The target was an HxlR family transcriptional regulator from Bacteroidota.

Target sequence: MTELKKEETISCNAKHTPDECNRGIMALEDTLYVIGGKWKLKIINALRTGGSSRFNQLQQTVTGISARILSKELKELELNGFVKRKVYTDTPVVVIYEITPYSDTLETLLNEMIKWGTTHKDKIRKEYKKEL

Starting minibinder sequence: SNYEFSKKIEDVEVEADDEKFYIDIFHSSGKREALLIPVSQFPYAREEIKKNTDIPLSEKNVEIILEMMKEAAERLRQ

Modelled complex:
Amino acid sequence: MTELKKEETISCNAKHTPDECNRGIMALEDTLYVIGGKWKLKIINALRTGGSSRFNQLQQTVTGISARILSKELKELELNGFVKRKVYTDTPVVVIYEITPYSDTLETLLNEMIKWGTTHKDKIRKEYKKEL
Amino acid sequence: SNYEFSKKIEDVEVEADDEKFYIDIFHSSGKREALLIPVSQFPYAREEIKKNTDIPLSEKNVEIILEMMKEAAERLRQ
């Protein structure tokens, strides 16, 4: 082997030092741990755009999610400070899920992910039309 | 599988743990509804099902769901 592999530079900006790249990779991993997966960002977005919601209302917005998974995801989002669960002890008990102000820290990220996803889908659709 | 819902319901799945019932209703229309009912609220479950579903359920289908919840809870305690 005549040279070192530079695989660590694939995951960071060319303007960054090696230490900055390492911290960036770790920060990305932390982000994915907290808000990653198929459902969490969809739930956050549903609550940010649709407001406080009952369980069935959230399930209707986050299409395809099961009751068991939605309950699990909401518990994790609550533990990480993104969702607040309010219990009204009337008869019957009413449970409302709300987004917290901490979710505002994700607003720009969510908007950029949506923008990127839209652009990517248009690119793929354009390529399929060229082939047809 | 042991339950015969009306033609308006394709299927219902019920799971339980020591805290909650997890209910997924698959309507024949293709719509899906989800309910989360605390085990402690089982005496009020009929009212919870009706209040928290947007698509009306027949009394027969509600009774079947209640029986499925009873069976799920019994399995947990065995």
């Amino acid at each position: 082997m005549t040279e070192l592999k530079k695989e660590e530079t694939i995951s960071c900006n060319a303007k960054h030092t090696p230490d900055e790249c390492n911290r960036g990779i770790m920060a990305l991993e932390d982000t994915l741990y907290v808000i990653g997966g198929k459902w969490k960002l969809k739930i956050i977005n549903a609550l940010r755009t649709g407001g406080s919601s009952r369980f069935n209302q959230l399930q209707q917005t986050v299409t395809g999610i099961s009751a068991r998974i939605l309950s699990k995801e909401l518990k994790e989002l609550e533990l990480n400070g993104f969702v607040k669960r309010k219990v009204y002890t009337d008869t019957p008990v009413v449970v409302i899920y709300e987004i917290t102000p901490y979710s505002d820290t994700l607003e720009t990220l969510l908007n950029e992910m949506i923008k990127w996803g839209t652009t990517h889908k248009d690119k793929i659709r354009k390529e399929y039309k060229k082939e047809l | 599988s042991n339950y015969e819902f009306s033609k308006k319901i394709e299927d219902v799945e019920v799971e339980a743990d020591d805290e909650k019932f997890y209910i997924d209703i698959f309507h024949s229309s293709g719509k899906r509804e989800a309910l989360l009912i605390p085990v402690s609220q089982f005496p009020y479950a009929r009212e919870e099902i009706k209040k928290n579903t947007d698509i009306p359920l027949s009394e027969k289908n509600v009774e079947i769901i209640l029986e499925m919840m009873k069976e799920a809870a019994e399995r947990l305690r065995q």

All structures and outcomes described here were computed predictions, not laboratory measurements.

## Mutant 1: Asp24Ser + Tyr44Gln

In the binder's second strand, Asp24 lay against target Ser66 and Ala67 and hydrogen-bonded to the Ala67 backbone, while loop residue Tyr44 touched target Thr91. The Asp24Ser + Tyr44Gln variant was predicted to be a far weaker binder than the starting sequence. It had no reliable pose. Serine may have been too short for the backbone bond, though losing the tyrosine ring could also have mattered.

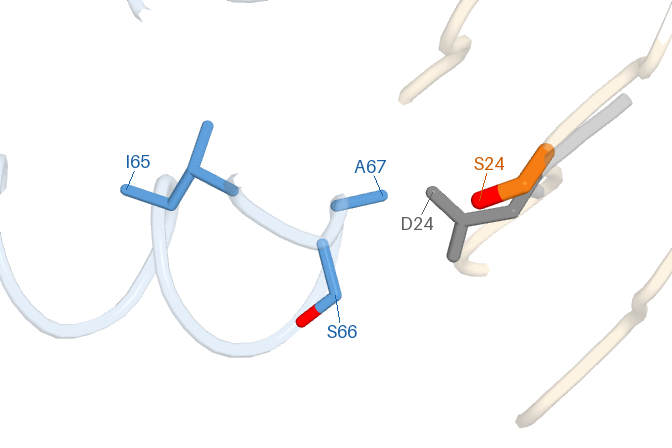
Asp24Ser beside target Ile65, Ser66 and Ala67, with the old side chain gray, the new one orange and target residues blue. Only one of the repeated predictions is pictured each time, with dashes for its possible hydrogen bonds; the description keeps to bonds found in a majority of the models.

## Mutant 2: Glu15Tyr + Asp17Gln

Binder Glu15, in the first strand, formed a salt bridge with target Arg68, which loop residue Asp17 grazed. Checked in silico, Glu15Tyr + Asp17Gln looked like a large downgrade. The binder's placement became uncertain, plausibly because neither neutral replacement could balance the arginine's charge.

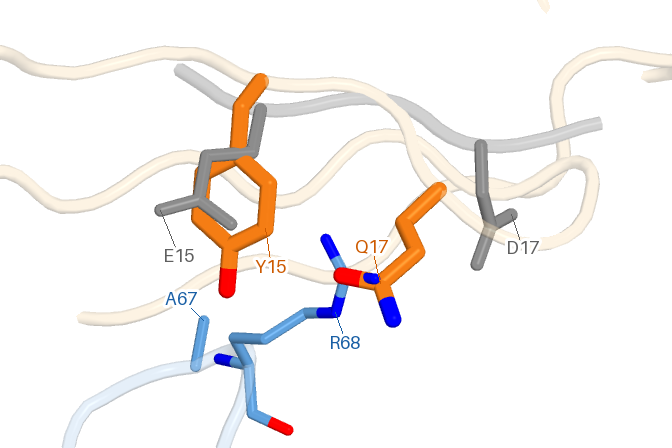
Glu15Tyr + Asp17Gln overlaid on the parent pose, near target Ala67 and Arg68.

## Mutant 3: Tyr22Arg + Glu33Arg + Glu48Phe

The binder's second-strand Tyr22 covered target Ala67, Arg68 and Ser71, third-strand Glu33 hydrogen-bonded to target Asn56, and first-helix Glu48 met target Pro92. The computed verdict on these substitutions was greatly reduced binding. No dependable complex emerged. The added arginines probably suited this already basic surface poorly, besides replacing a packing ring and a hydrogen-bond acceptor.

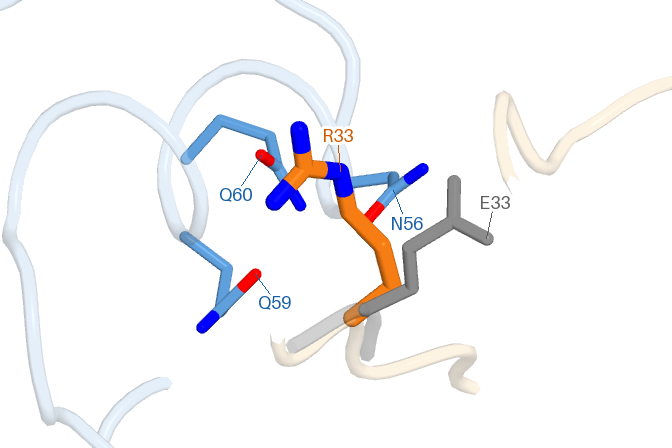
Glu33Arg overlaid on the parent pose, near target Asn56, Gln59 and Gln60.

## Mutant 4: Ala34Trp + Leu36Ile + Asn52Ser

On the binder's third strand, Ala34 nestled against target Phe55, Gln59 and Ala67, and Leu36 against target Phe55 and Ser71. Binder Asn52, in the first helix, hydrogen-bonded to target Arg54 and Asn56. For predicted binding, the substitutions made the design far inferior to the parent sequence. Its pose was unresolved. Tryptophan crowding the alanine's small space seemed the likeliest cause, but was not tested alone.

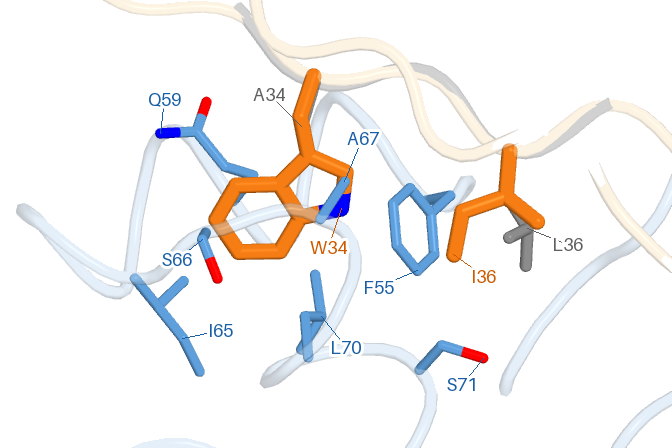
Ala34Trp + Leu36Ile overlaid on the parent pose, near target Phe55, Gln59, Ala67 and Ser71.

## Mutant 5: Arg32Ala + Leu36Phe

Binder Arg32, in the third strand, hydrogen-bonded to the backbone of target Gly64 and leaned on target Ser66. Binder Leu36 touched target Phe55 and Ser71. After Arg32Ala + Leu36Phe, predicted affinity was much lower, with no trustworthy pose. Alanine could not supply the side-chain hydrogen bond, and the rigid phenylalanine ring may have fitted poorly.

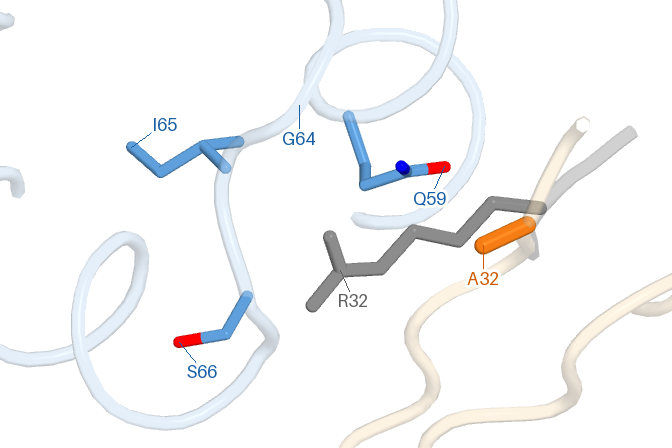
Arg32Ala overlaid on the parent pose, near target Gly64 and Ser66.

## Mutant 6: Asp24Thr + Arg32Glu

Binder Asp24 and Arg32 both held the target backbone, at Ala67 and Gly64 respectively. With Asp24Thr + Arg32Glu, computed affinity was sharply diminished versus the parent sequence. The binder could not be placed reliably. Backbone carbonyls need a hydrogen-bond donor, which glutamate lacks, and threonine may have been a poor substitute for the carboxylate.

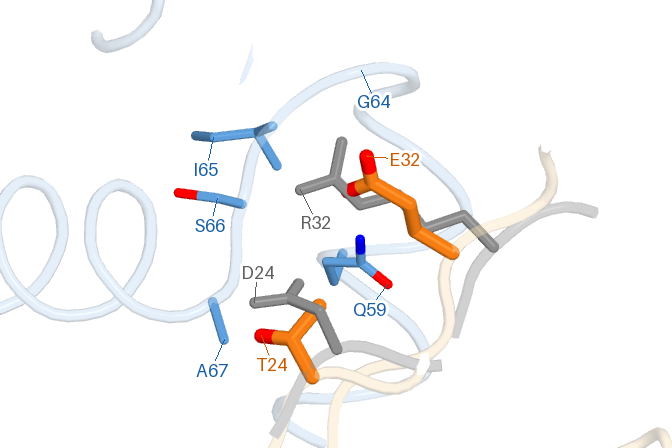
Asp24Thr + Arg32Glu beside target Gly64, Ser66 and Ala67.

## Mutant 7: Tyr22Gln + Glu33His

Binder Tyr22 rested on the target helix bearing Ala67, Arg68 and Ser71, and binder Glu33 bonded to target Asn56. The Tyr22Gln + Glu33His variant was modelled as a much weaker binder than the parent sequence. No convincing pose remained. Both replacements can form hydrogen bonds, which suggested that polarity alone could not replace the ring, the acid or both.

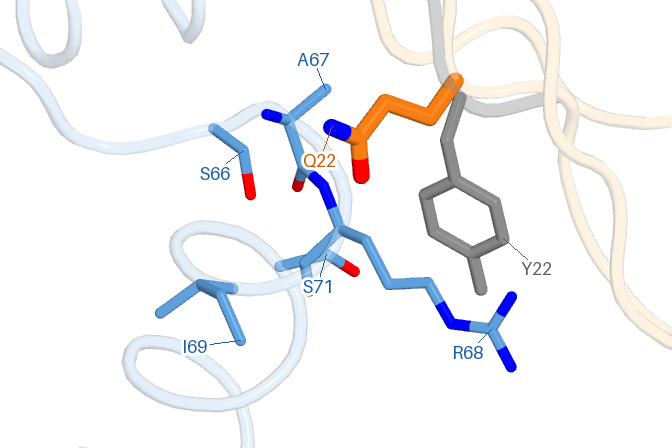
Tyr22Gln overlaid on the parent pose, near target Ala67, Arg68 and Ser71.

## Mutant 8: Lys8Asn + Lys20Tyr

Binder Lys8 lay in a loop without lasting target contact, while second-strand Lys20 held its positive charge near target Arg85. In silico, Lys8Asn + Lys20Tyr looked like an upgrade, and it became the parent sequence. Tyr20 hydrogen-bonded to target Arg85, and binder Glu19 gained a salt bridge with target Lys75. Relief of charge repulsion was the likely benefit, although a contribution from Asn8 could not be excluded.

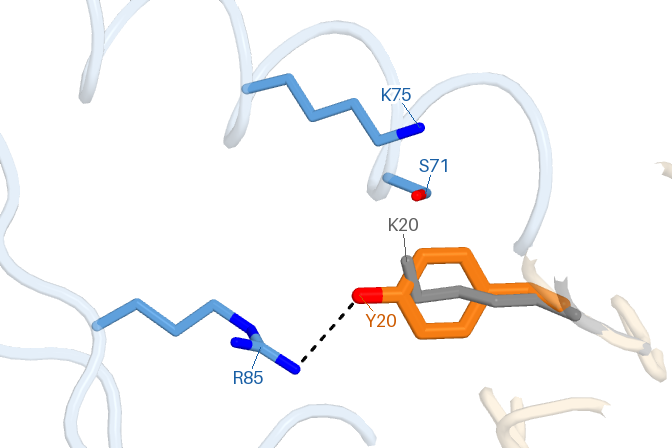
Lys20Tyr beside target Ser71, Lys75 and Arg85.

## Mutant 9: Tyr20Ser + Tyr22Ser + Glu33Asp

Binder Tyr20 and Glu33 bonded to target Arg85 and Asn56 respectively, and binder Tyr22 spanned target Ala67, Arg68 and Ser71. The predicted verdict on shortening all three was much poorer binding. Ser20 lost the Arg85 bond and only brushed Ser71, Ser22 kept Ala67 and Arg68 but not Ser71, and Asp33 kept its hydrogen bond without the packing. Losing the aromatic surfaces probably cost the most.

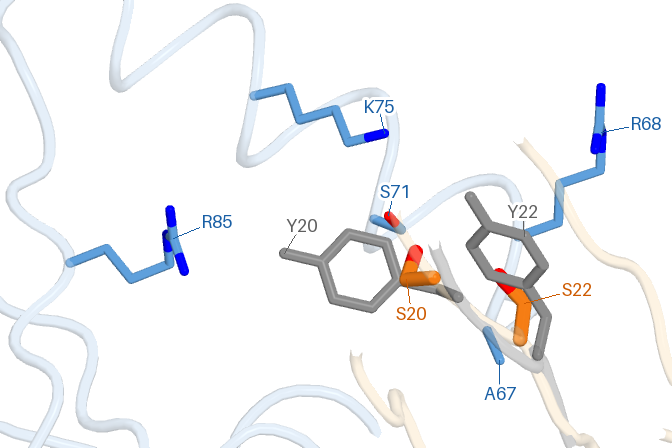
Tyr20Ser + Tyr22Ser beside target Ala67, Arg68, Ser71 and Arg85.

## Mutant 10: Pro38Asp + Glu48Tyr + Asn52Gln

Binder Pro38, in the third strand, had no consistent target contact. In the binder's first helix, Glu48 touched target Pro92 and Asn52 made a backbone hydrogen bond with target Asn56. In modelled binding, this mutant was superior to the parent sequence, and all three substitutions were carried forward.

Binder Tyr48 and now Tyr44 packed against target Pro92, while binder Lys51 lost that contact. Gln52 kept the Asn56 bond and added backbone and side-chain bonds with target Arg54, and Asp38 remained without a steady partner. Aromatic rings pack well on proline and glutamine reaches farther than asparagine, so either change could have helped.

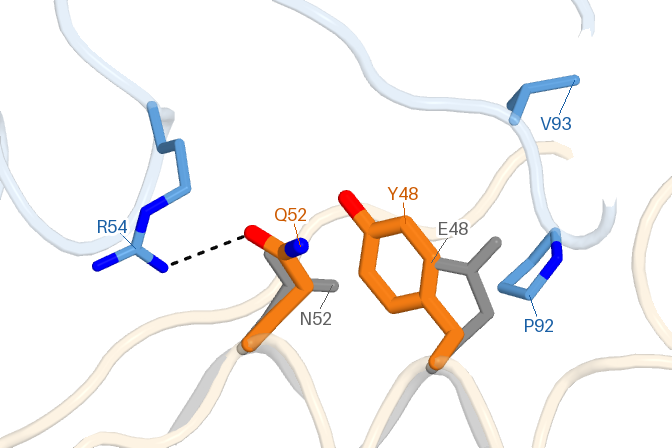
Glu48Tyr + Asn52Gln beside target Arg54, Pro92 and Val93.

## Mutant 11: Glu33Ile + Glu47Ile

Binder Glu33 bonded to target Asn56, and first-helix Glu47 lay against target Pro92. After Glu33Ile + Glu47Ile, expected affinity was far lower, and the pose was uncertain. Isoleucine may have left the Asn56 amide short of a partner, and removing two acids probably weakened attraction to the basic site.

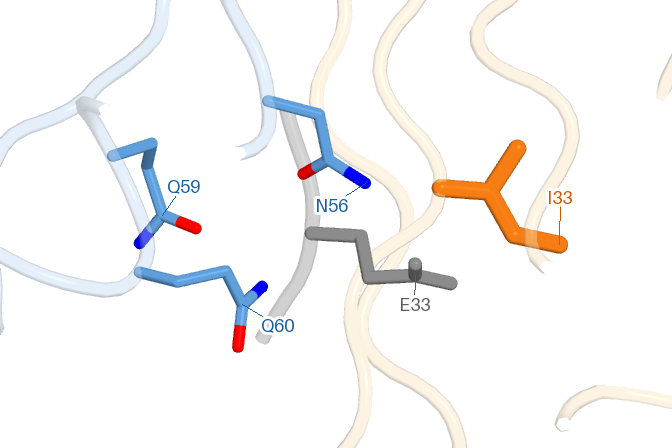
Glu33Ile overlaid on the parent pose, near target Asn56, Gln59 and Gln60.

## Mutant 12: Ala34Val + Leu35Lys + Tyr48Arg

Binder Ala34 fitted against target Phe55, Gln59 and Ala67, its neighbor Leu35 skimmed that patch, and binder Tyr48 covered target Pro92. These substitutions left predicted affinity severely diminished versus the parent sequence. Without a credible pose, crowding by valine, a fold disturbed by lysine and loss of ring packing all remained possible causes.

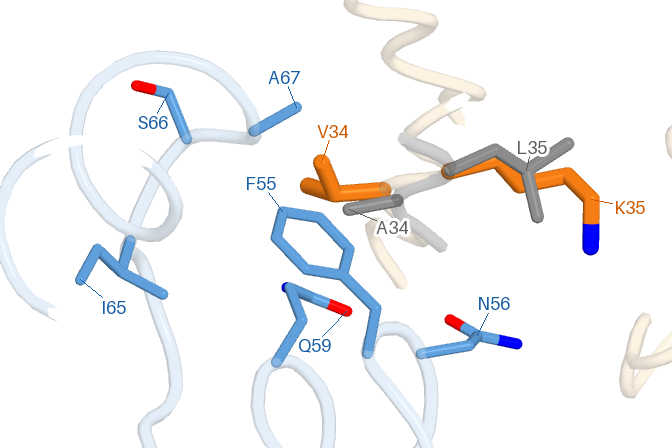
Ala34Val + Leu35Lys overlaid on the parent pose, near target Phe55, Gln59 and Ala67.

## Mutant 13: Arg32Gln + Glu33Leu + Leu36Gly

Along the binder's third strand, Arg32 bonded to target Gln60 and Gly64, Glu33 bonded to target Asn56, and Leu36 met target Phe55 and Ser71. This variant was predicted to bind far more weakly than the parent sequence. It found no well-defined placement. The substitutions probably removed polar and nonpolar contacts together, and glycine may have loosened the strand.

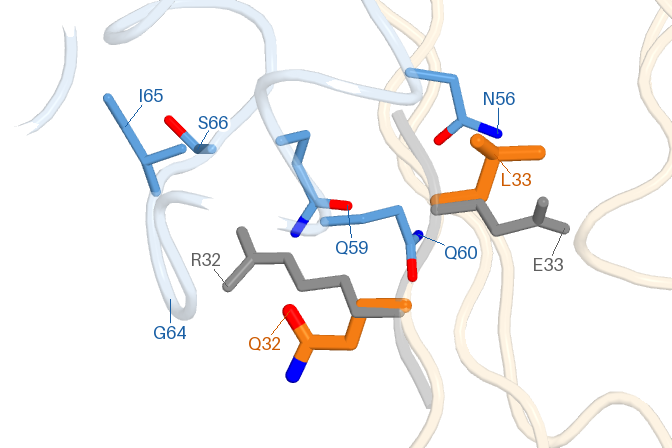
Arg32Gln + Glu33Leu overlaid on the parent pose, near target Asn56, Gln60 and Gly64.

## Mutant 14: Tyr22Gln + Arg32Tyr

Binder Tyr22 lay across target Ala67, Arg68 and Ser71, while binder Arg32 held target Gln60 and Gly64. Checked computationally, Tyr22Gln + Arg32Tyr looked like a major downgrade, with no reliable arrangement. A ring at position 32 apparently could not make up for losing both the ring at 22 and arginine's flexible donor group.

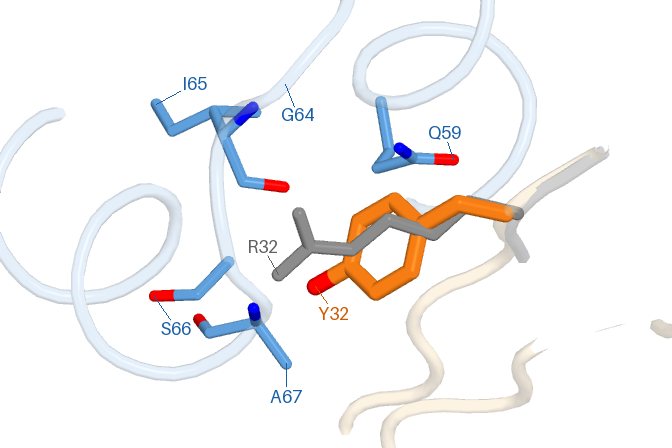
Arg32Tyr overlaid on the parent pose, near target Gln59, Gly64 and Ser66.

## Mutant 15: Glu33Asp + Leu36Glu + Tyr48Phe

Binder Glu33 engaged target Asn56, binder Leu36 touched target Phe55 and Ser71, and binder Tyr48 rested on target Pro92. The computed verdict was essentially unchanged binding, so the parent sequence was kept.

Asp33 and Phe48 preserved their predecessors' contacts. Glu36 still packed against target Phe55, while hydrogen-bonding to target Ser71 and Tyr97 and forming a salt bridge with target Arg85. However, target Arg54 lost its backbone bond with binder Gln52 and its salt bridge with binder Asp54. Those losses, or the cost of partly burying a charge, may have offset the gains.

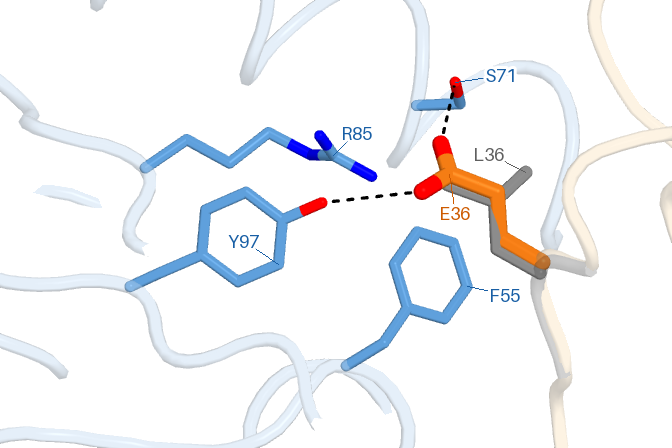
Leu36Glu beside target Phe55, Ser71, Arg85 and Tyr97.

## Mutant 16: Glu33Asp + Gln52Asn

Binder Glu33 bonded to target Asn56, and binder Gln52 to target Arg54 and Asn56. For predicted binding, Glu33Asp + Gln52Asn was about on par with the parent sequence and was not adopted. The shorter residues kept their hydrogen-bond partners, which apparently sufficed despite losing the packing on target Asn56 and both the backbone bond and salt bridge to target Arg54. This argued against crediting Gln52 alone for the gain in mutant 10.

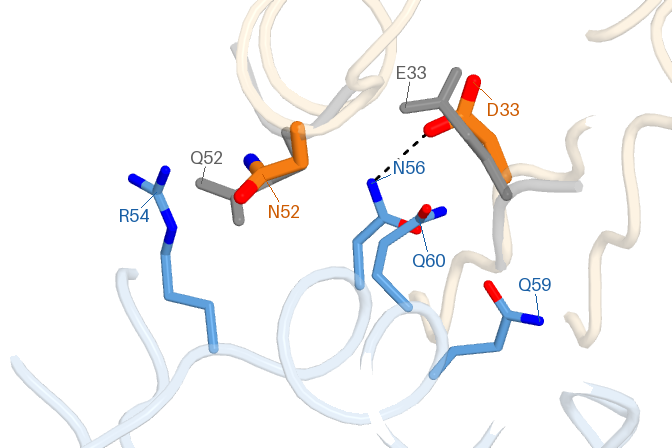
Glu33Asp + Gln52Asn beside target Arg54 and Asn56.

## Mutant 17: Tyr20Trp + Leu36Pro

In this parent, binder Tyr20 only grazed target Ser71, Lys75 and Arg85, while binder Leu36 sat against target Phe55 and Ser71. After Tyr20Trp + Leu36Pro, modelled affinity was much lower, and no clear pose emerged. Proline lacks a backbone amide hydrogen and likely distorted the strand, though tryptophan's bulk may have contributed.

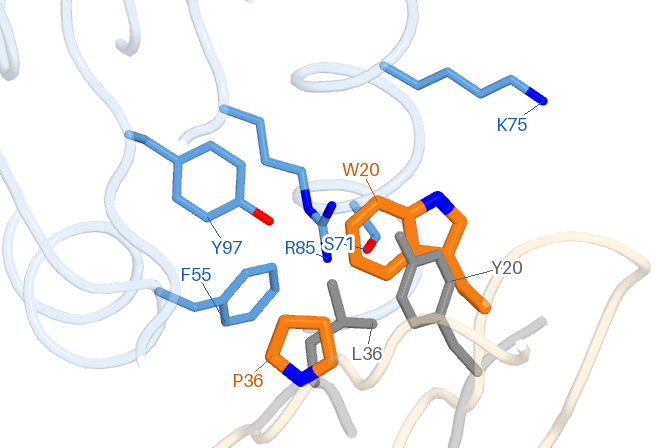
Tyr20Trp + Leu36Pro overlaid on the parent pose, near target Phe55, Ser71, Lys75 and Arg85.

## Mutant 18: Leu36Ala + Asp54Lys

Binder Leu36 contacted target Phe55 and Ser71, and the binder's loop residue Asp54 paired with target Arg54. With Leu36Ala + Asp54Lys, predicted affinity was diminished versus the parent sequence. Ala36 reached only Phe55, Lys54 merely brushed target Asn56, Gln57 and Gln60, and binder Gln52 lost its backbone bond with target Arg54. Thinner packing and the broken salt bridge were both plausible causes.

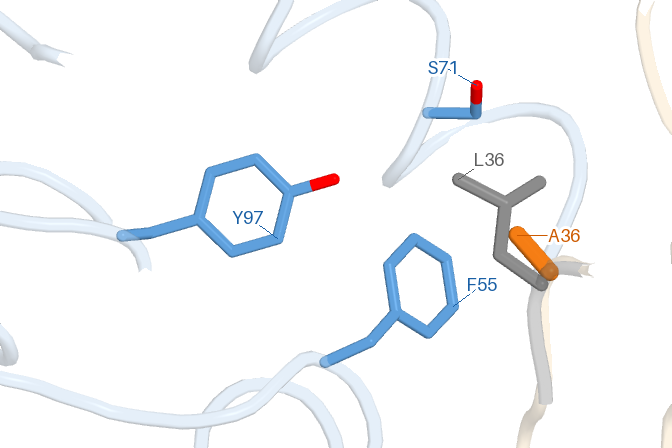
Leu36Ala beside target Phe55, Ser71 and Tyr97.

## The final design and what the predictions favored

The best design was mutant 10, carrying Lys8Asn + Lys20Tyr + Pro38Asp + Glu48Tyr + Asn52Gln. It was predicted to bind far better than the starting sequence.

Final sequence: SNYEFSKNIEDVEVEADDEYFYIDIFHSSGKREALLIDVSQFPYAREYIKKQTDIPLSEKNVEIILEMMKEAAERLRQ

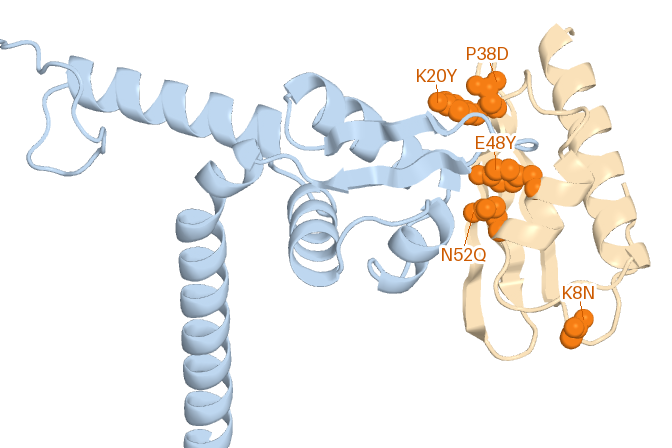
The whole final complex, with the target pale blue, the binder pale orange and side chains that differ from the start as orange spheres.

Because every mutant combined substitutions, the preferences at single positions remained inferences. The predictions favored a binder whose second and third strands supplied an aromatic ring at 22 against target Ala67, Arg68 and Ser71, a small residue at 34 beside target Phe55, and Asp24 and Arg32 to bond with the target backbone. Binder position 33 suited either acid facing target Asn56. Position 36 suited leucine, or a glutamate that could both touch target Phe55 and reach its polar neighbors.

Around that core, the predictions favored binder acids facing the target's positive charges: 15 and 17 toward Arg68, 19 toward Lys75, and 54 toward Arg54. They also favored tyrosine over lysine at 20 near target Arg85, rings at 44 and 48 around target Pro92, and either amide at 52. The changes to avoid, on these predictions, were added positive charge, bulk at 34, loss of the ring at 22 or the acid at 33, replacement of Asp24 or Arg32, and glycine or proline at 36.